The surface that the binder covers on this target, a DUF695 domain-containing protein from Pirellulaceae, is made of several strands, with loops and a short stretch of helix alongside. It mixes hydrophobic side chains with acidic and basic ones. The binder is a nanobody of 112 residues. All structures and outcomes described here were computed, and none was measured.

Target sequence: MIESRRGDAPVDFDRGVGLKSPLPPEIASDQLDNLDSLKGKWTLRKVPLKRGTLLVSINEAAVPYVGNPKLGIKLGFAIPYNLPPDAGAPDPEENDDVSKLEDAICEIVAAQTTGIHVLTLTAPDAKELVFYVTEGVDVAQLHELARAKTDNYDVQCMAQRDPQWLSFQEFLPAS

Starting nanobody: EVQLVESGGGLVQAGGSLRLSCVASGITFGGHNSAWYRQPPGNERDWVATILYDLPKYADSVKGRFTVSRDNAKNTLYLQMNSLEPEDTATYYCWDGLRDIWGQGTLVTVSS

In silico complex, binder last:
Amino acid sequence: MIESRRGDAPVDFDRGVGLKSPLPPEIASDQLDNLDSLKGKWTLRKVPLKRGTLLVSINEAAVPYVGNPKLGIKLGFAIPYNLPPDAGAPDPEENDDVSKLEDAICEIVAAQTTGIHVLTLTAPDAKELVFYVTEGVDVAQLHELARAKTDNYDVQCMAQRDPQWLSFQEFLPAS
Amino acid sequence: EVQLVESGGGLVQAGGSLRLSCVASGITFGGHNSAWYRQPPGNERDWVATILYDLPKYADSVKGRFTVSRDNAKNTLYLQMNSLEPEDTATYYCWDGLRDIWGQGTLVTVSS
């Protein structure tokens, strides 16, 4: 929650797809053994912003796990770019450097947590990585490990309870 | 439905303080470019402060007097306003830059 206090309005992209549908029947919602072998299915969506373009990389392989009761923790990393956006997009060479840092953060998360990388958001002024992970994540440790991978970027890290995966569901396309 | 609801506005004398809150519902209120804007009477909406996770940025006119913060457990964005001046009189809006949605605003009036 949102749902830890108030949750009186659902996520509302006008998507037309049943993103608020119940989990698939018979899914072993508390069976996470397959995560080690899960191959990502990444698709790219462009969302226009007033200040430029948001590139949304969506892991479609995560869809069967939406709302899994063991993966109720949203874990995020944000990497602010140092250079100002050009024409509403990050500087290309800086974005390449940030992408290498993204890879390093993904390795840290895979080594330290049980979860799924669900989104990468490339905004004009920052890149954000979003994972859903099991309880007990040590945000301070993950933050320190991520910062140790760079001398140049002020990496931010947070975790937040999101058992319905609202942050992921809002980027799924309408059907 | 996704909504942002501001509260905490009111009438305050110059030099006073107010704390504004913005509660998100229908989403996990985010780590994506959350911001406060204000609209003085008869003027355009002006940027006040942005926060990316815990990294704040401020307009020059409020730097040192205003503090933006977030409480993830309450899904709430805050704006602490100290040393208020009559020029701070405005309707204050919470904004989610990823979804480009606004709250309905809360009025702050600073009397001299």

Residues are numbered sequentially along each chain, not by an antibody scheme. Each variant was made from the best design so far, the current lead, and compared with it. Swaps are always in the binder, and the residues they touch belong to the target.

The first variant changed Leu55 to Lys and Pro56 to Thr in CDR2, and Gly97 to Glu in CDR3. Leu55 had rested against the target's Pro80 and Gln156, Pro56 had no lasting contact, and Gly97 only grazed Leu49. The variant was predicted to bind better and became the current lead. In a shifted pose, Lys55 kept the packing and added a salt bridge to Asp154, Glu97 formed another with Arg51, and Thr56 stayed clear of the target. Matching these target charges probably helped, though no swap was tested alone.

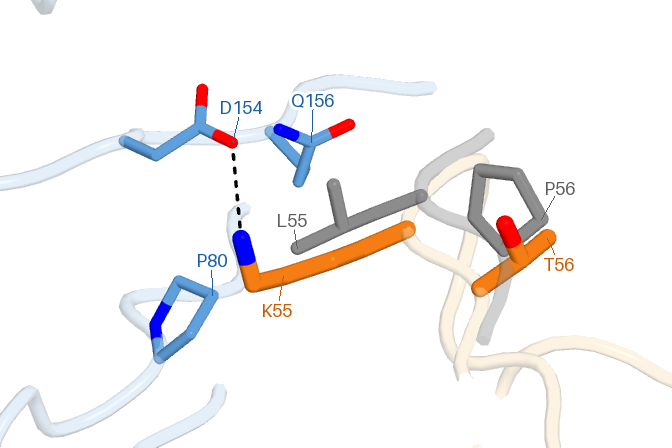
Leu55 to Lys and Pro56 to Thr by the target's Pro80, Asp154 and Gln156, with old side chains gray, new ones orange and target residues blue. The close-ups each come from a single predicted structure, whose polar contacts are dashed; the text follows the consensus of the predictions, so the two can differ.

Next came Gly26 to Lys in CDR1, Asp54 to Val in CDR2 and Arg99 to Lys in CDR3. Gly26 had no regular partner, Asp54 brushed Gln156, and Arg99 formed a salt bridge with Glu170 on the target's helix. This combination ranked lower. The pose moved and Lys99 lay against Val17 instead, while positions 26 and 54 gained nothing. The backbone of the binder's Gly31 picked up a hydrogen bond to Glu128, but the lost bridge may have mattered more.

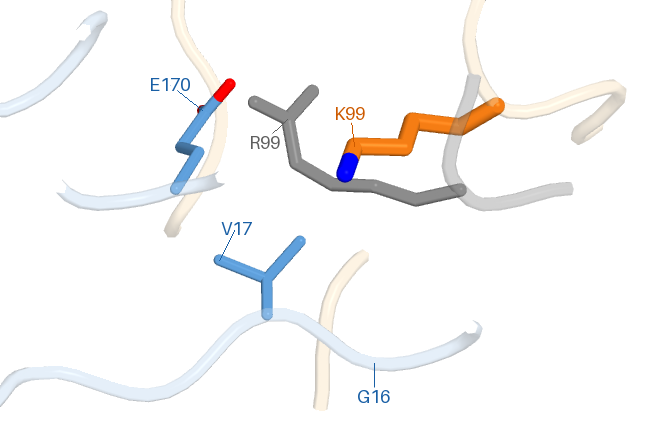
Arg99 to Lys, with the target's Gly16, Val17 and Glu170.

Another variant combined Gly30 to Arg in CDR1 with Lys55 to Ile and Arg99 to Leu. Gly30 had lightly touched Lys74 and Met158, while Lys55 and Arg99 bridged to Asp154 and Glu170. The swaps were predicted to weaken binding greatly, and no reliable pose emerged. Hydrophobic side chains cannot form either bridge, a plausible cause, although the new arginine may share the blame.

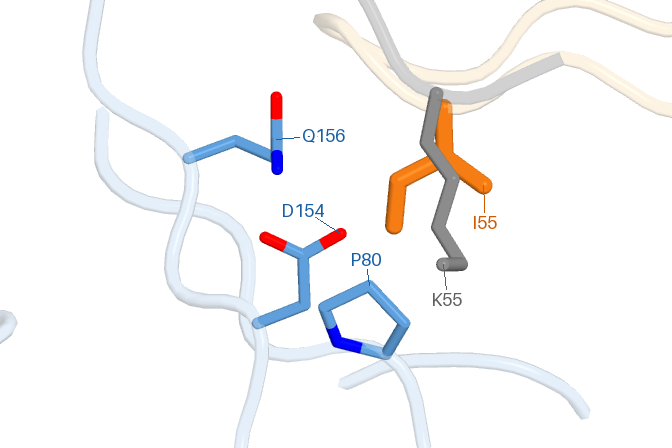
Lys55 to Ile, overlaid on the earlier pose, with the target's Pro80, Asp154 and Gln156.

Arg99 to Gly was then tried alone, at the residue paired with Glu170. The variant was expected to be a much weaker binder and could not be placed with confidence. This isolates position 99, though glycine both removes the charge and loosens the backbone.

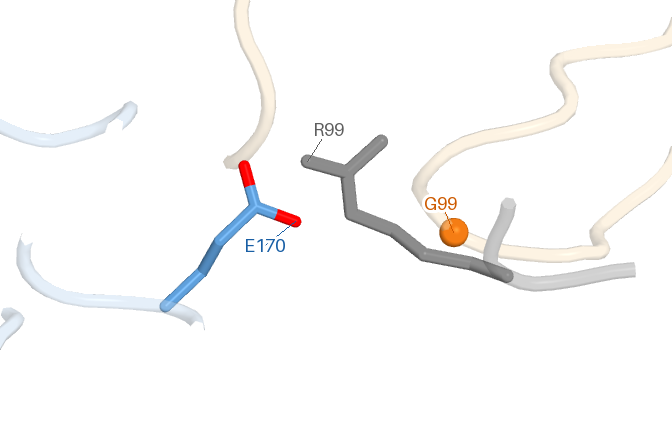
Arg99 to Gly, overlaid on the earlier pose, with the target's Glu170.

Arg99 to Ser put a small polar side chain in place of the same partner of Glu170. It ranked far lower, again without a dependable pose. Serine lacks glycine's unusual flexibility, so the missing arginine is the likelier cause in both cases. Its long reach and broad, positive guanidinium group suit a carboxylate, and even lysine had not kept the bridge.

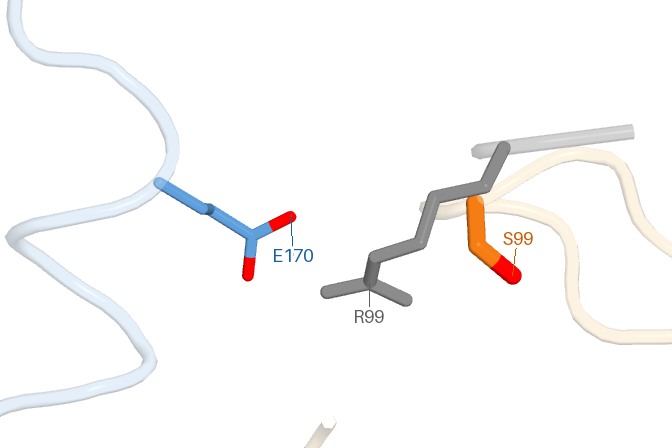
Arg99 to Ser, overlaid on the earlier pose, with the target's Glu170.

Thr28 to Gln and Gly31 to His in CDR1 came with Tyr53 to Trp in CDR2. Thr28 had hydrogen-bonded to Ser167, and Gly31 skimmed Lys74 and Glu128. Tyr53 lay against Gly76, Phe77, Ala78, Glu128, Gln156, Cys157 and Met158, with hydrogen bonds to Glu128 and the Phe77 backbone. The variant was predicted to bind far more weakly, and its placement was uncertain. Tryptophan is larger and lacks the hydroxyl, so it may not fit that site, but the CDR1 swaps could also be responsible.

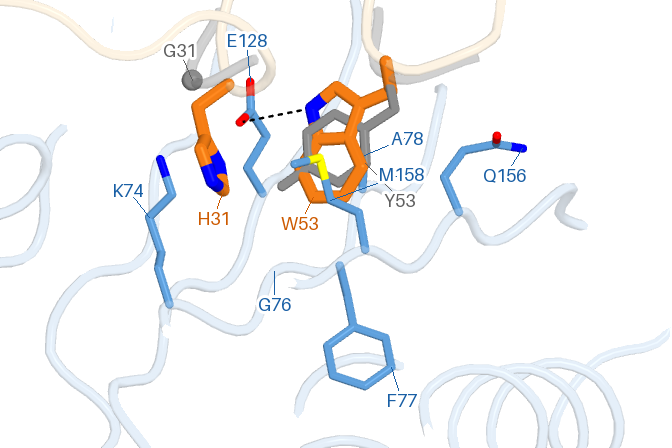
Tyr53 to Trp and Gly31 to His, with target residues including Lys74, Phe77, Glu128 and Met158.

In CDR3, Leu98 to Phe enlarged a side chain that sat against the target's Leu54 and Phe171. This single swap was predicted to weaken binding sharply, leaving no trustworthy pose. Both residues are hydrophobic, so shape is the likely problem: the patch may have no room for a rigid ring.

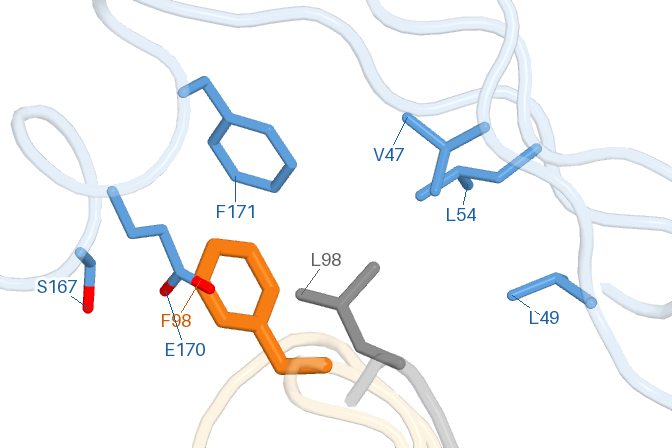
Leu98 to Phe, overlaid on the earlier pose, with target residues including Leu54 and Phe171.

Leu52 to Phe and Tyr53 to Arg altered neighbours in CDR2. Leu52 had contacted Ala78, and Tyr53 occupied its site on the strands. The pair ranked far lower and gave no convincing pose. Arginine might seem a match for Glu128, but it is probably a poor substitute for an aromatic ring there. Crowding by Phe52 is another possibility.

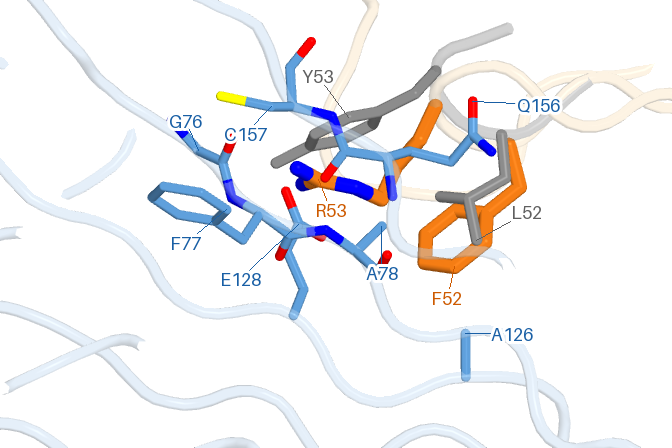
Tyr53 to Arg and Leu52 to Phe, overlaid on the earlier pose, with target residues including Phe77, Ala78 and Glu128.

Gly31 to Leu was paired with Lys55 to Phe. Gly31 had only skirted Lys74 and Glu128, whereas Lys55 lay on Pro80 and Gln156 and bridged to Asp154. Predicted binding was about the same, so the current lead stayed. Leu31 reached Leu121, and Phe55 kept the packing but lost the bridge. New backbone hydrogen bonds ran from the binder's Phe55 and Asp54 to Gln156 and from its His32 to Glu128, while Tyr53 lost its bond to Phe77. Gains and losses apparently balanced, so the Asp154 bridge seems replaceable.

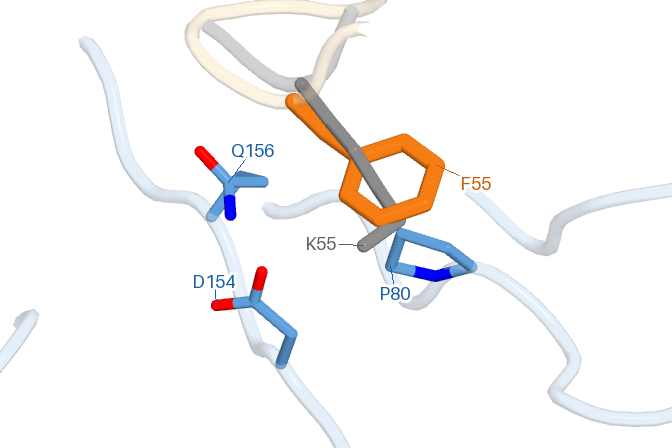
Lys55 to Phe, with the target's Pro80, Asp154 and Gln156.

Then came Asn33 to Arg in CDR1 with Tyr53 to Asp. In the current lead, Asn33 made only glancing contact with Arg51 and Asp125, and Tyr53 packed broadly on the strands. The variant was expected to be a far weaker binder, with no settled pose. Aspartate gives up the ring and would put negative charge near Glu128, while Arg33 might be repelled by Arg51. The effects cannot be separated.

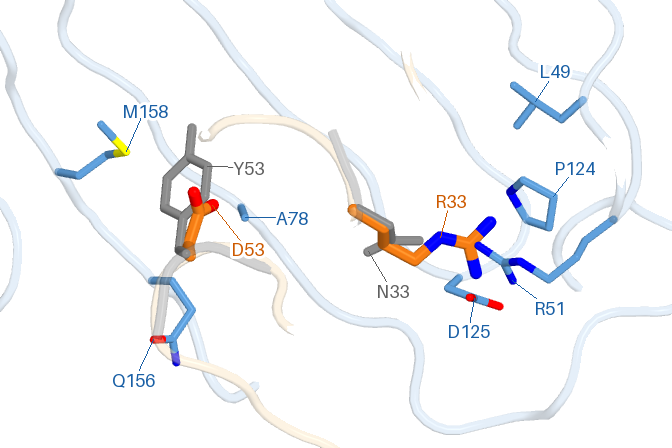
Tyr53 to Asp and Asn33 to Arg, overlaid on the earlier pose, with target residues including Arg51, Ala78, Asp125 and Gln156.

Gly26 to Leu changed a CDR1 residue with no persistent target contact. It was predicted to bind much worse and yielded no reliable pose. The contacts do not explain this, and an earlier variant carrying Lys26 had still found a pose.

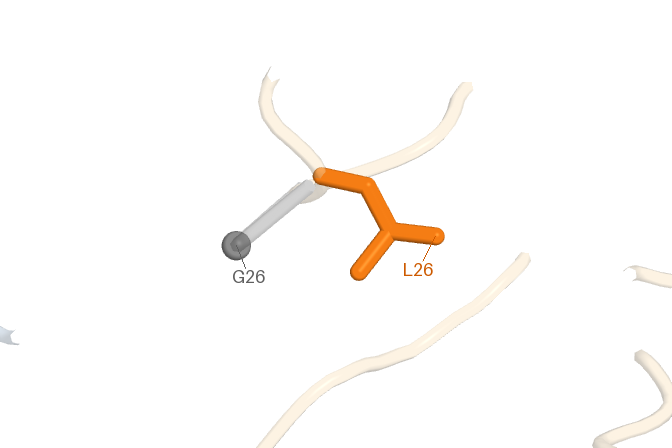
Gly26 to Leu, overlaid on the earlier pose, with no target residue near enough to draw.

Ser34 to Arg in CDR1 accompanied Leu98 to Ile. Ser34 had no stable contact, and Leu98 lay against the target's Leu54 and Phe171. This variant was predicted to bind more tightly, and it became the current lead with both swaps. Arg34 found no partner, Ile98 packed against Leu54, and the backbone of the binder's framework residue Asn72 gained a hydrogen bond to Gln160. Isoleucine keeps leucine's size, which may suit the patch, but the contacts do not show which swap helped.

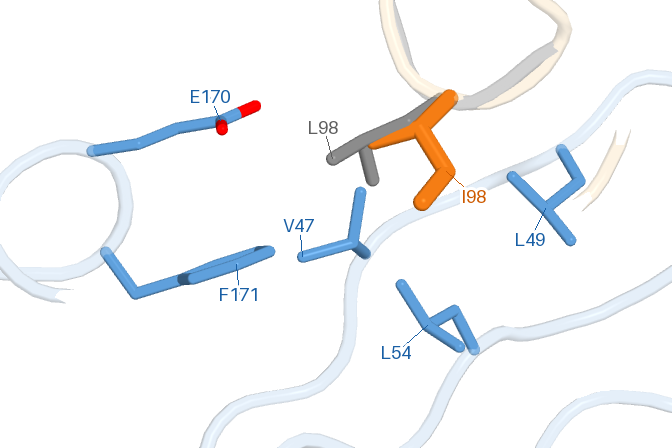
Leu98 to Ile, with target residues including Leu49, Leu54 and Phe171.

Tyr53 to Gln was tried with Asp100 to Trp in CDR3. Tyr53 still held its site by Phe77 and Glu128, and Asp100 formed a salt bridge with Lys50. The result ranked far lower and lacked a credible pose. Glutamine can hydrogen-bond but offers less packing surface than tyrosine, and tryptophan cannot balance a lysine's charge. Either loss could account for it.

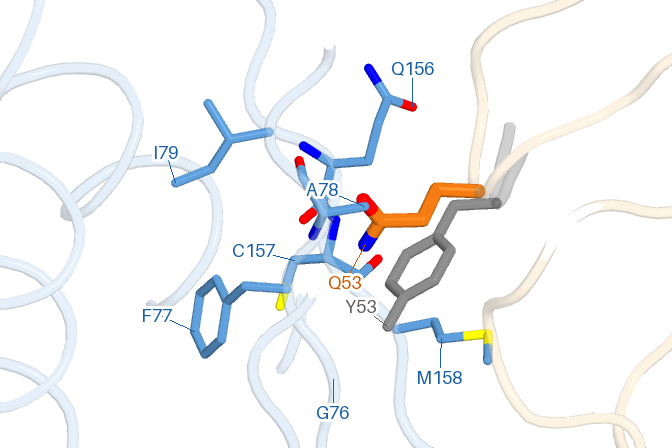
Tyr53 to Gln, overlaid on the earlier pose, with target residues including Phe77, Ala78, Gln156 and Met158.

Another variant joined Thr28 to Ile with Leu52 to Phe. By now Thr28 hydrogen-bonded to Lys74 and Ser167 and rested on Asp162, while Leu52 touched Ala78. A large drop in binding was predicted, and the pose was unresolved. Isoleucine is branched like threonine but has no hydroxyl for these polar partners. Phe52 had also appeared in an earlier low-ranking pair, so it remains a suspect.

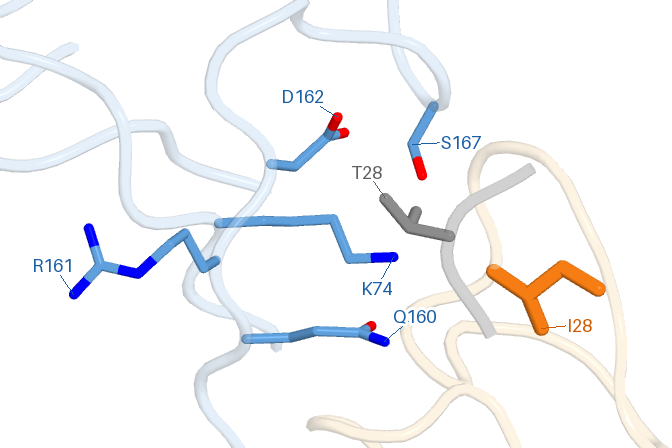
Thr28 to Ile, overlaid on the earlier pose, with target residues including Lys74, Asp162 and Ser167.

Thr28 to Ile recurred alongside Glu97 to Pro and Asp100 to Phe. Thr28 had its bonds to Lys74 and Ser167, Glu97 lay on Leu49 and bridged to Arg51, and Asp100 paired with Lys50. The variant was predicted to bind far worse and could not be confidently positioned. Removing both acids facing this basic loop was probably costly, though the lost hydroxyl or proline's rigid backbone could also contribute.

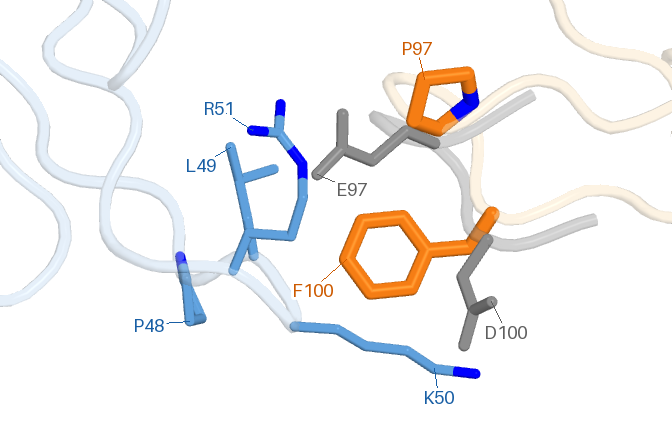
Asp100 to Phe and Glu97 to Pro, overlaid on the earlier pose, with the target's Pro48, Leu49, Lys50 and Arg51.

Asn33 to Tyr came with Asp54 to Gly. Asn33 had just brushed Arg51 and Asp125, and the Asp54 backbone hydrogen-bonded to Gln156. The variant ranked much lower. Tyr33 packed against Arg51 and bonded to Asp125, and the binder's Asn72 met Met158, but the pose shifted. Gly54 scarcely reached Gln156, Thr28 left Asp162, and the hydrogen bonds from the binder's Phe29 to Gln160 and Tyr53 to Phe77 disappeared. The local gains seem to have been outweighed by a poorer fit elsewhere.

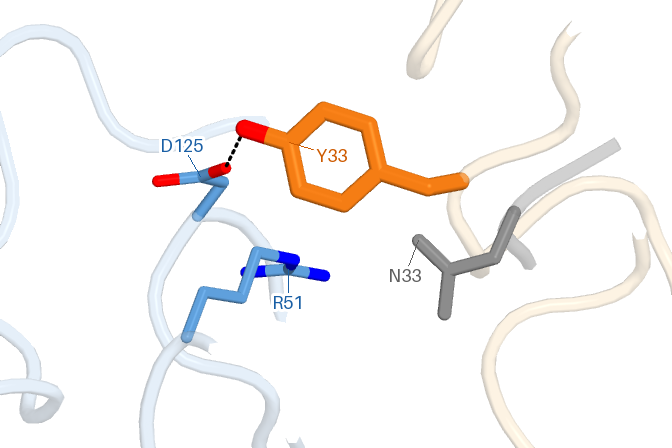
Asn33 to Tyr, with the target's Arg51 and Asp125.

Thr28 to Asn was made alone, replacing the residue that bonded to Lys74 and Ser167 and leaned on Asp162. It was predicted to strengthen binding greatly and became the current lead. Asn28 hydrogen-bonded to both Asp162 and Ser167. The binder's His32 gained a backbone bond to Glu128, while its Phe29 lost the one to Gln160. A short amide that both donates and accepts hydrogen bonds probably suits this polar site. Reach may matter too, since the longer Gln28 belonged to a far lower-ranking variant, albeit with other swaps.

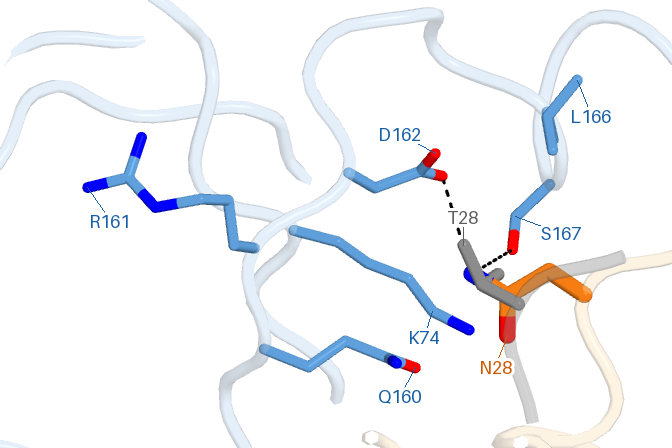
Thr28 to Asn, with target residues including Lys74, Asp162 and Ser167.

This was the best design overall, expected to be a far stronger binder than the start, with a confidently predicted interface. It carried Asn28, Arg34, Lys55, Thr56, Glu97 and Ile98.

Final nanobody: EVQLVESGGGLVQAGGSLRLSCVASGINFGGHNRAWYRQPPGNERDWVATILYDKTKYADSVKGRFTVSRDNAKNTLYLQMNSLEPEDTATYYCWDEIRDIWGQGTLVTVSS

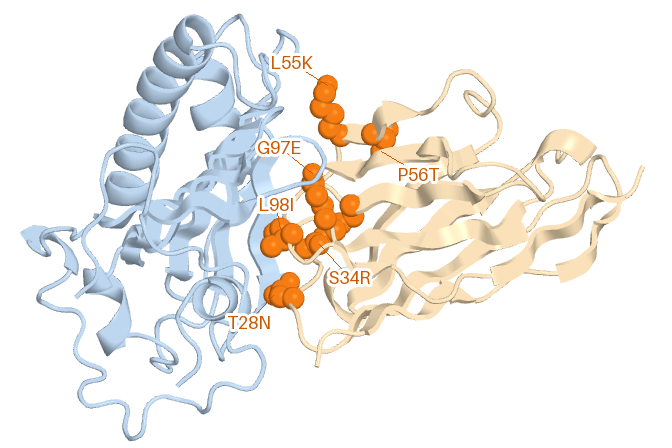
The whole final complex, with the target pale blue, the binder pale orange and the side chains that differ from the start as orange spheres.

For this target, the predictions favor an aromatic anchor on the strands, supported by short polar groups and matched charges. Single swaps give the firmest guidance: asparagine at binder position 28 for the target's Asp162 and Ser167, arginine at 99 for Glu170, and an aliphatic side chain at 98 for Leu54 and Phe171, which Ile98 contacted together in the final model. Combined swaps support keeping Tyr53 on the strands, Leu52 against Ala78 and Pro80, Asn33 by Asp125, and acids at 97 and 100 for Arg51 and Lys50. Position 55 appears more tolerant, covering Pro80 and Gln156 with either lysine or phenylalanine.

The predictions argue against removing Arg99, placing a ring at 98 or putting leucine at 26. Less conclusively, they disfavor replacing Tyr53, enlarging 52 or 33, and using hydrophobic residues at 28, 97 or 100.